# Fitting a minibinder to a DUF2175 protein

The surface this binder covers joins strands and loops bearing aromatic side chains to helices rich in charged ones. It belongs to a DUF2175 domain-containing protein from Sulfolobales.

Target: MSRPQTKWNCGLCGKPIYWDELFTFMSNKAVVHYTCFKEKASSTSKVDKDVMKVILDSLEDELNKIVVYKQRLSKVNDEEIKKVLDQTEKDAEKNAALFTRLVEKMSNVLG

Starting minibinder, 94 residues: NAILKELEEVAENMLKQVKENYPDVKVDVEEYEAAVEEISDDELRRLIFGDDDGSPDAMVFGFRLMRLLTEFDPETQIVILYRMLSILRRALAQ

Predicted complex (target, then binder):
Amino acid sequence: MSRPQTKWNCGLCGKPIYWDELFTFMSNKAVVHYTCFKEKASSTSKVDKDVMKVILDSLEDELNKIVVYKQRLSKVNDEEIKKVLDQTEKDAEKNAALFTRLVEKMSNVLG
Amino acid sequence: NAILKELEEVAENMLKQVKENYPDVKVDVEEYEAAVEEISDDELRRLIFGDDDGSPDAMVFGFRLMRLLTEFDPETQIVILYRMLSILRRALAQ
Repeated sequence: MSRPQTKWNCGLCGKPIYWDELFTFMSNKAVVHYTCFKEKASSTSKVDKDVMKVILDSLEDELNKIVVYKQRLSKVNDEEIKKVLDQTEKDAEKNAALFTRLVEKMSNVLG
Repeated sequence: NAILKELEEVAENMLKQVKENYPDVKVDVEEYEAAVEEISDDELRRLIFGDDDGSPDAMVFGFRLMRLLTEFDPETQIVILYRMLSILRRALAQ
């Protein structure tokens, strides 16, 4: 049994990213496994390990929200509720972009 | 138009990856594009230009586009990506 039909190749490890895995987009337009991003950001951090952990945990929270709210949207038909859930999901995408950029600024994850 | 160039690059990179992963898939874009009715041009334009609460952002576009594409098979993904590129390239030509 295979995962989703299209595999996106991680810009850090070169291996496939499956739909059930967390990923982010780096400013160089590469899609990457979140775990690969976290590992390289941590090992190349320009800031204290505890500070980088706060930023990465915050990014992970937003990436998980995207998944959770997509699932919740599929279970609701009421337009007013859907609008709030949709906006919340869109906000999580914007927040994930902010935290990804912050990680890039405070590490050498881009190389 | 610098942001539209970034969005074009995101879509081009995704198209390159789908073609690399499914090299035997052949799509006549004009014929297949006319047959794919599941996603409206309005929805594609909203992914490109965003909702009215902010400027387009390449990372947000990438999240949303990849989320959309995972719902479809490779042939349909290629068509959607050509449609996105068509919209972006027309916008850049203005």

All structures and binding changes here are computed, and none is measured in the lab. Each variant is built on, and compared with, the best design so far, called the reference.

## Helix 4 and the target's phenylalanines

Problem: What does M59I do, near the start of binder helix 4?

Solution: It is predicted to be helpful and is carried forward. Methionine touches the target's Phe25, Met26, Ser27, Ala97, Thr100 and Arg101; isoleucine keeps all but Met26 and Ser27. A compact, branched side chain may fit this patch better.

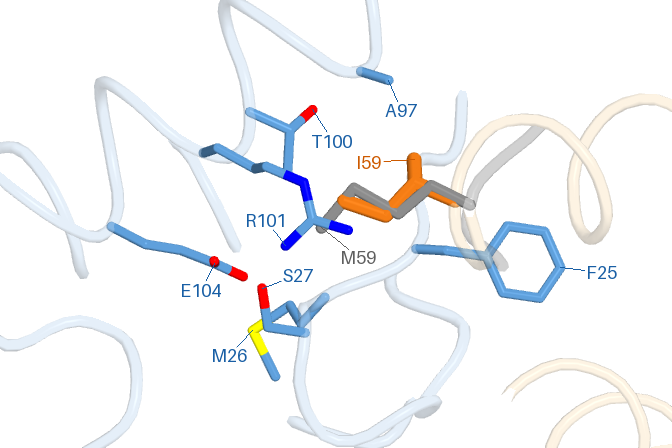
M59I beside target Phe25, Ala97, Thr100 and Arg101, with the old side chain gray, the new orange and target residues blue. Dashes in these pictures mark polar contacts in a single prediction; a bond that most other predictions lack is treated as absent in the text.

Problem: What about F63L, one turn along?

Solution: This edit is also predicted to be helpful and joins the reference. Phenylalanine reaches the target's Phe23, Thr24, Leu63, Glu93 and Ala96, while leucine retains only Phe23. Binder Ile59 regains target Met26, so the smaller side chain perhaps lets the helix settle.

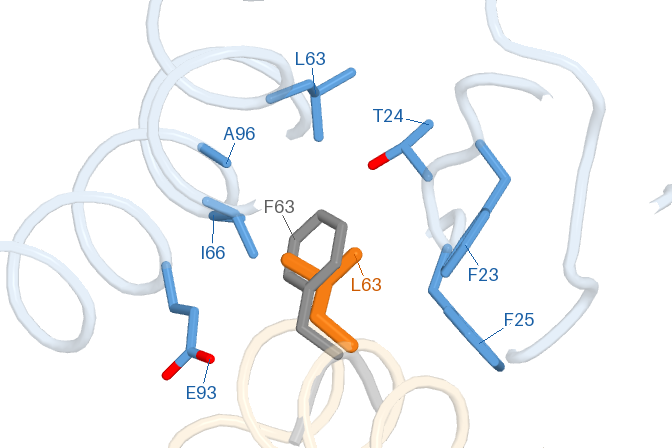
F63L with target Phe23, Thr24 and Ala96.

## Along helices 1 and 4

Problem: How does E6Y, early in helix 1, fare?

Solution: It is predicted to be harmful. Tyrosine still lies against target Lys29 and hydrogen-bonds to the backbone of target Ser27, but gives up glutamate's salt bridge to the lysine. The charge seems worth more.

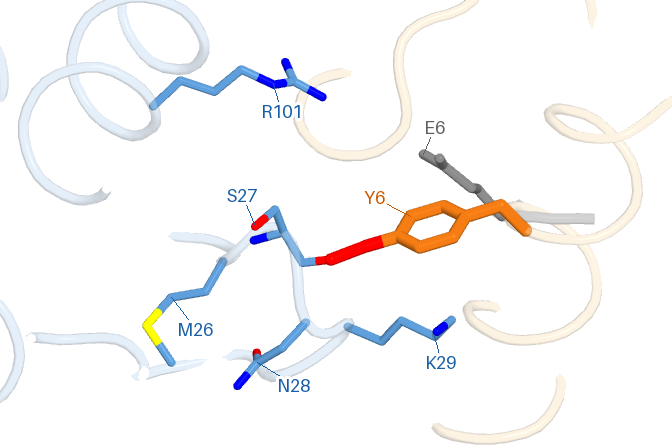
E6Y near target Ser27 and Lys29.

Problem: What follows from N21L, at the end of helix 1, with L81Y in helix 5?

Solution: The pair is predicted to be harmful. Binder Leu21 trades asparagine's hydrogen bond to the target's Lys7 backbone for packing against Lys7 and Trp8. Position 81 only grazes Trp8 either way. The lost bond is a plausible cause, but neither edit is tested alone.

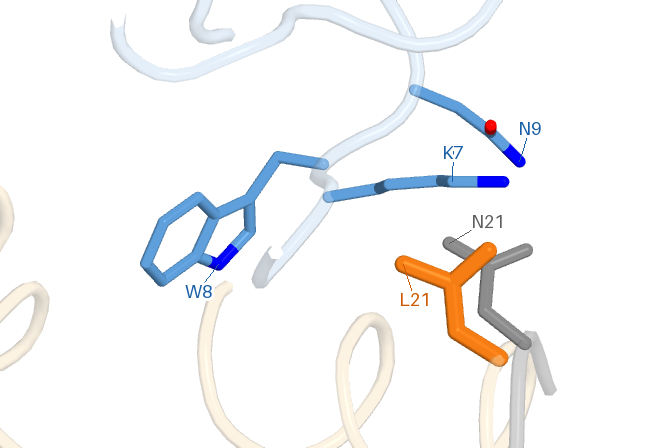
N21L beside target Lys7 and Trp8.

Problem: How does helix 4 take I59Q?

Solution: The edit is predicted to be harmful. Glutamine hydrogen-bonds to the target's Arg101 and Phe25 backbone, yet loses isoleucine's hold on Ala97 and Thr100. Polar bonds apparently do not repay that nonpolar packing.

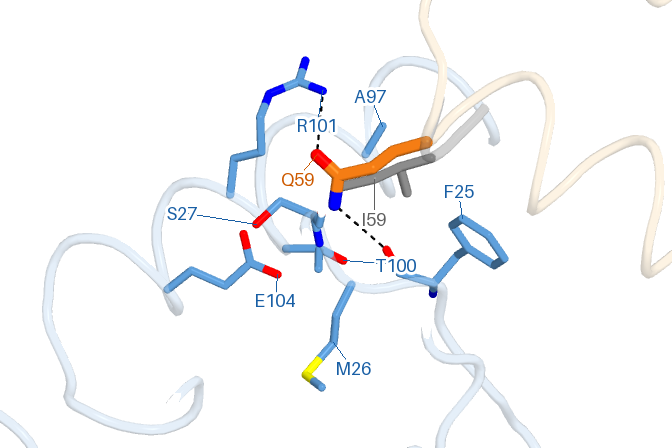
I59Q among target Phe25, Ala97, Thr100 and Arg101.

Problem: What does E71P do at the end of helix 4?

Solution: It is predicted to be harmless, without a gain, so the reference stands. Glutamate only brushes target Lys70, and proline makes no lasting contact. Binder Asp52 replaces Asp53 in a salt bridge to target Lys94, suggesting an even trade.

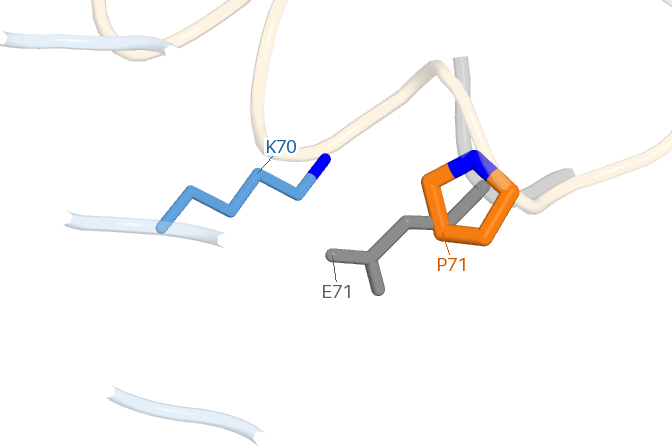
E71P near target Lys70.

## Around the target's Trp8, Phe25 and Lys29

Problem: What happens with V10F in helix 1?

Solution: The variant is predicted to be harmful. Valine touches target Lys29, and phenylalanine adds Phe25. However, binder Glu6 loses its packing and salt bridge with that lysine, possibly displaced by the ring.

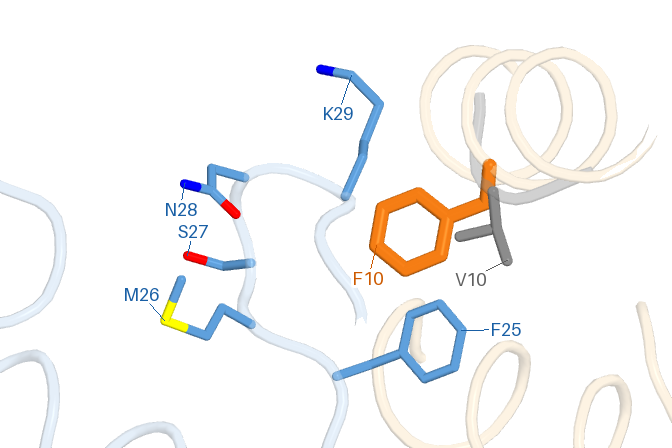
V10F beside target Phe25 and Lys29.

Problem: And N13W, a turn farther on?

Solution: This edit is predicted to be very harmful. Asparagine skims the target's Asn28 and Lys29, whereas tryptophan presses against Phe25, Lys29, Ala30 and Val31. Binder Glu6 loses its salt bridge, and binder Ile59 and Val60 each lose a contact, so the bulk may shift both helices.

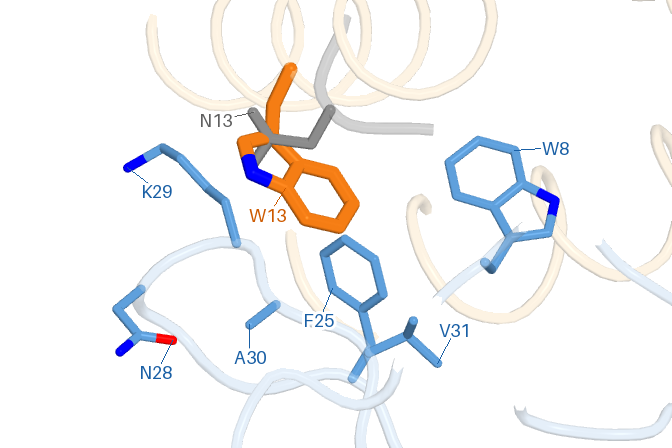
N13W with target Phe25, Lys29, Ala30 and Val31.

Problem: What comes of combining E6W in helix 1 with G62V in helix 4?

Solution: Together they are predicted to be strongly harmful. Tryptophan touches target Lys29 but cannot keep the salt bridge. Valine meets target Phe25, which glycine hardly touches, while binder Met14 loses that ring. Lost charge and crowding could both contribute.

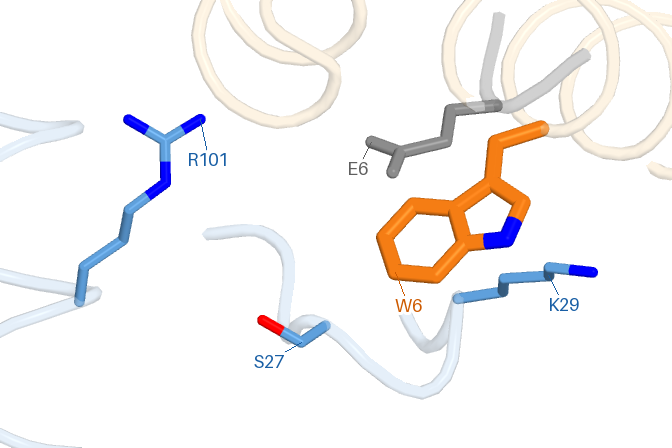
E6W beside target Lys29.

Problem: How do V18W and G62I fare, in the same helices?

Solution: They are predicted to be very harmful. Valine touches only target Trp8; tryptophan adds Thr6, Lys7 and Trp19, and isoleucine meets target Phe25. Meanwhile binder Glu6, Glu9 and Val10 lose interactions with target Lys29. Either larger side chain might dislodge helix 1.

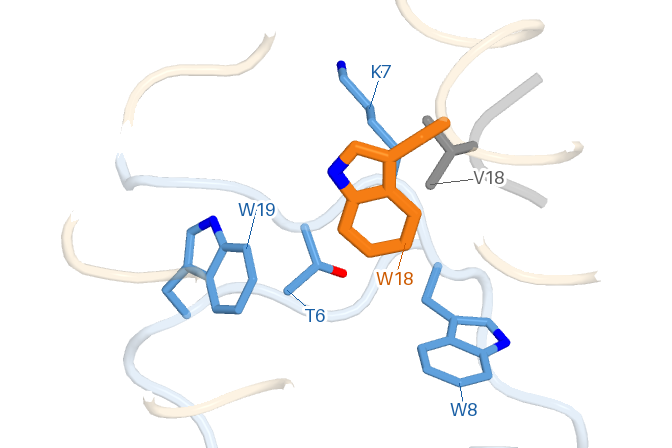
V18W among target Thr6, Lys7, Trp8 and Trp19.

## The face of helix 4

Problem: What do G62S and R64S do together?

Solution: The combination is predicted to be harmful. Binder Ser62 rests against target Phe25. At position 64, a hydrogen bond to target Glu93 replaces arginine's salt bridge to it and packing against Glu93 and Lys90. This variant cannot separate the two effects.

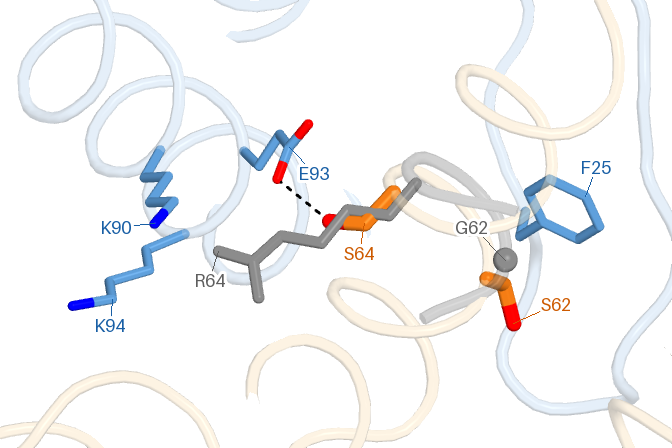
R64S and G62S with target Phe25, Lys90 and Glu93.

Problem: With leucine now at binder position 63, what does I59M do?

Solution: The reversal is predicted to be strongly harmful. Methionine reaches target Ser27 but loses Phe25, as does binder Met66. Isoleucine again appears to seat the helix better.

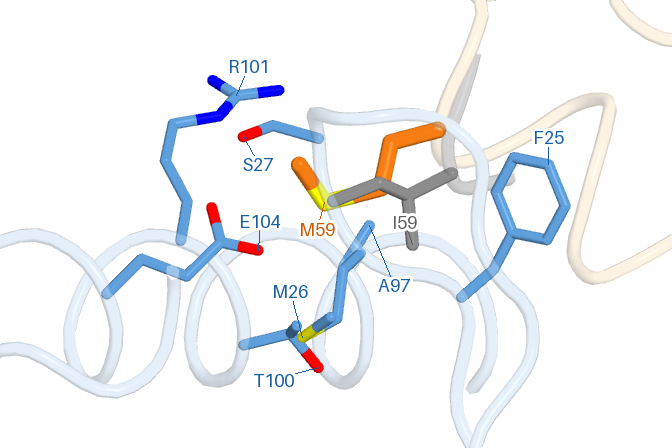
I59M near target Phe25, Met26 and Ser27.

Problem: What about V60I with R67T?

Solution: This pair is predicted to be very harmful. Binder position 60 keeps target Lys94 but loses Glu93, while threonine, like arginine, touches target Lys70. Binder Ile59 loses target Phe25 and Thr100, suggesting a shifted helix, though either edit could be responsible.

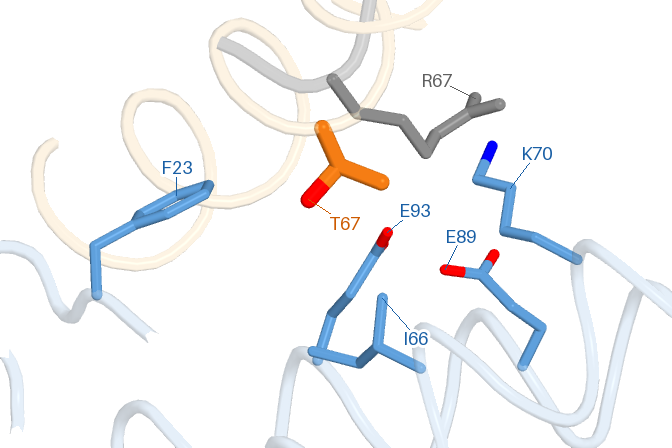
R67T beside target Lys70.

## The target's Lys7 loop and neighboring strands

Problem: How does E12Q in helix 1 fare with Q77N in helix 5?

Solution: The variant is predicted to be helpful and becomes the reference. Binder position 12 has no steady target contact before or after. Gln77 lies against target Trp8, whereas the shorter Asn77 touches and hydrogen-bonds to target Lys7. Binder Phe72 gains a backbone hydrogen bond to Lys7 too. These bonds may explain the gain, although neither edit is isolated.

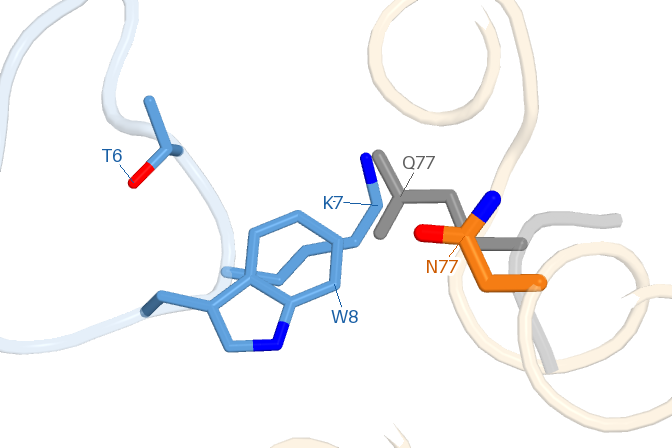
Q77N with target Lys7 and Trp8.

Problem: What does G62S do alone in helix 4?

Solution: On this reference it is predicted to be very harmful. Serine presses on target Phe25, where glycine leaves room. Hydrogen bonds from binder Met14 to target Trp8 and binder Asn77 to target Lys7 disappear. Even a small side chain may crowd this spot, consistent with every variant that replaces Gly62.

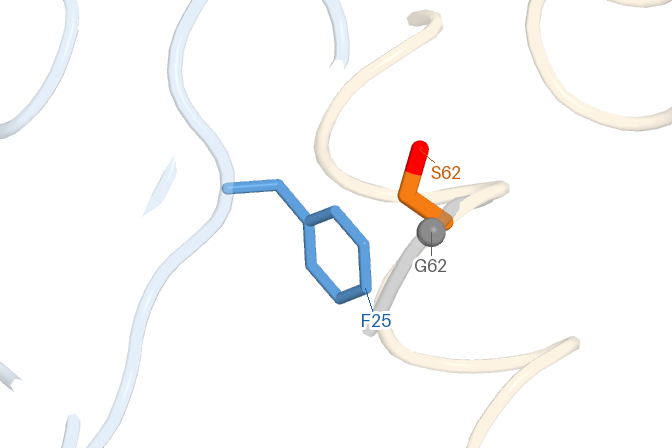
G62S beside target Phe25.

Problem: What results from V10A in helix 1 with L63F in helix 4?

Solution: The two are predicted to be strongly harmful. Alanine keeps target Lys29 but loses Phe25, which valine touches in this reference. Phenylalanine keeps leucine's contacts with target Phe23 and Phe25 and spreads to Thr24, Leu63, Ile66, Glu93 and Ala96. The loss agrees with the earlier preference for leucine, but V10A may share the blame.

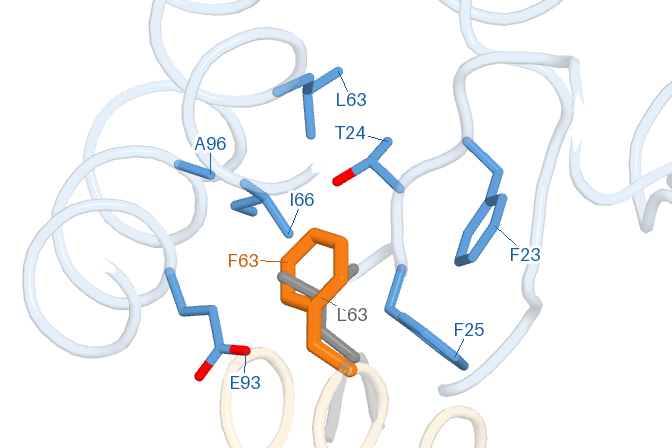
L63F among target Phe23, Phe25, Ile66 and Ala96.

## What this target wants

The best design carries M59I, F63L, E12Q and Q77N. It is predicted to be far better than the start, with a confidently modelled interface.

Final sequence: NAILKELEEVAQNMLKQVKENYPDVKVDVEEYEAAVEEISDDELRRLIFGDDDGSPDAIVFGLRLMRLLTEFDPETNIVILYRMLSILRRALAQ

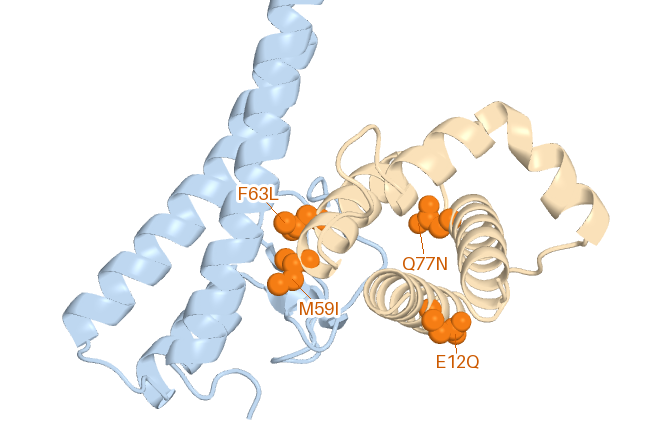
The final complex, with the target pale blue, the binder pale orange and side chains differing from the start as orange spheres.

The predictions favor compact nonpolar side chains over the target's Phe23 and Phe25: binder Ile59, Leu63 and Val10, with Gly62 leaving space. Binder Met14, Val18, Met66 and Leu69 cover target Trp8, although most of these are not varied.

Around that core, the favored design pairs binder Glu9, Asp53 and Asp57 with the target's Lys29, Lys94 and Arg101, and binder Arg64 with target Glu93. It keeps an acid at position 6, and binder Asn21, Asn77 and the Phe72 backbone hydrogen-bond to target Lys7.

The predictions argue against large aromatics along helix 1, side chains at position 62, and methionine or glutamine at position 59. Here, extra contacts at one position often come with losses elsewhere.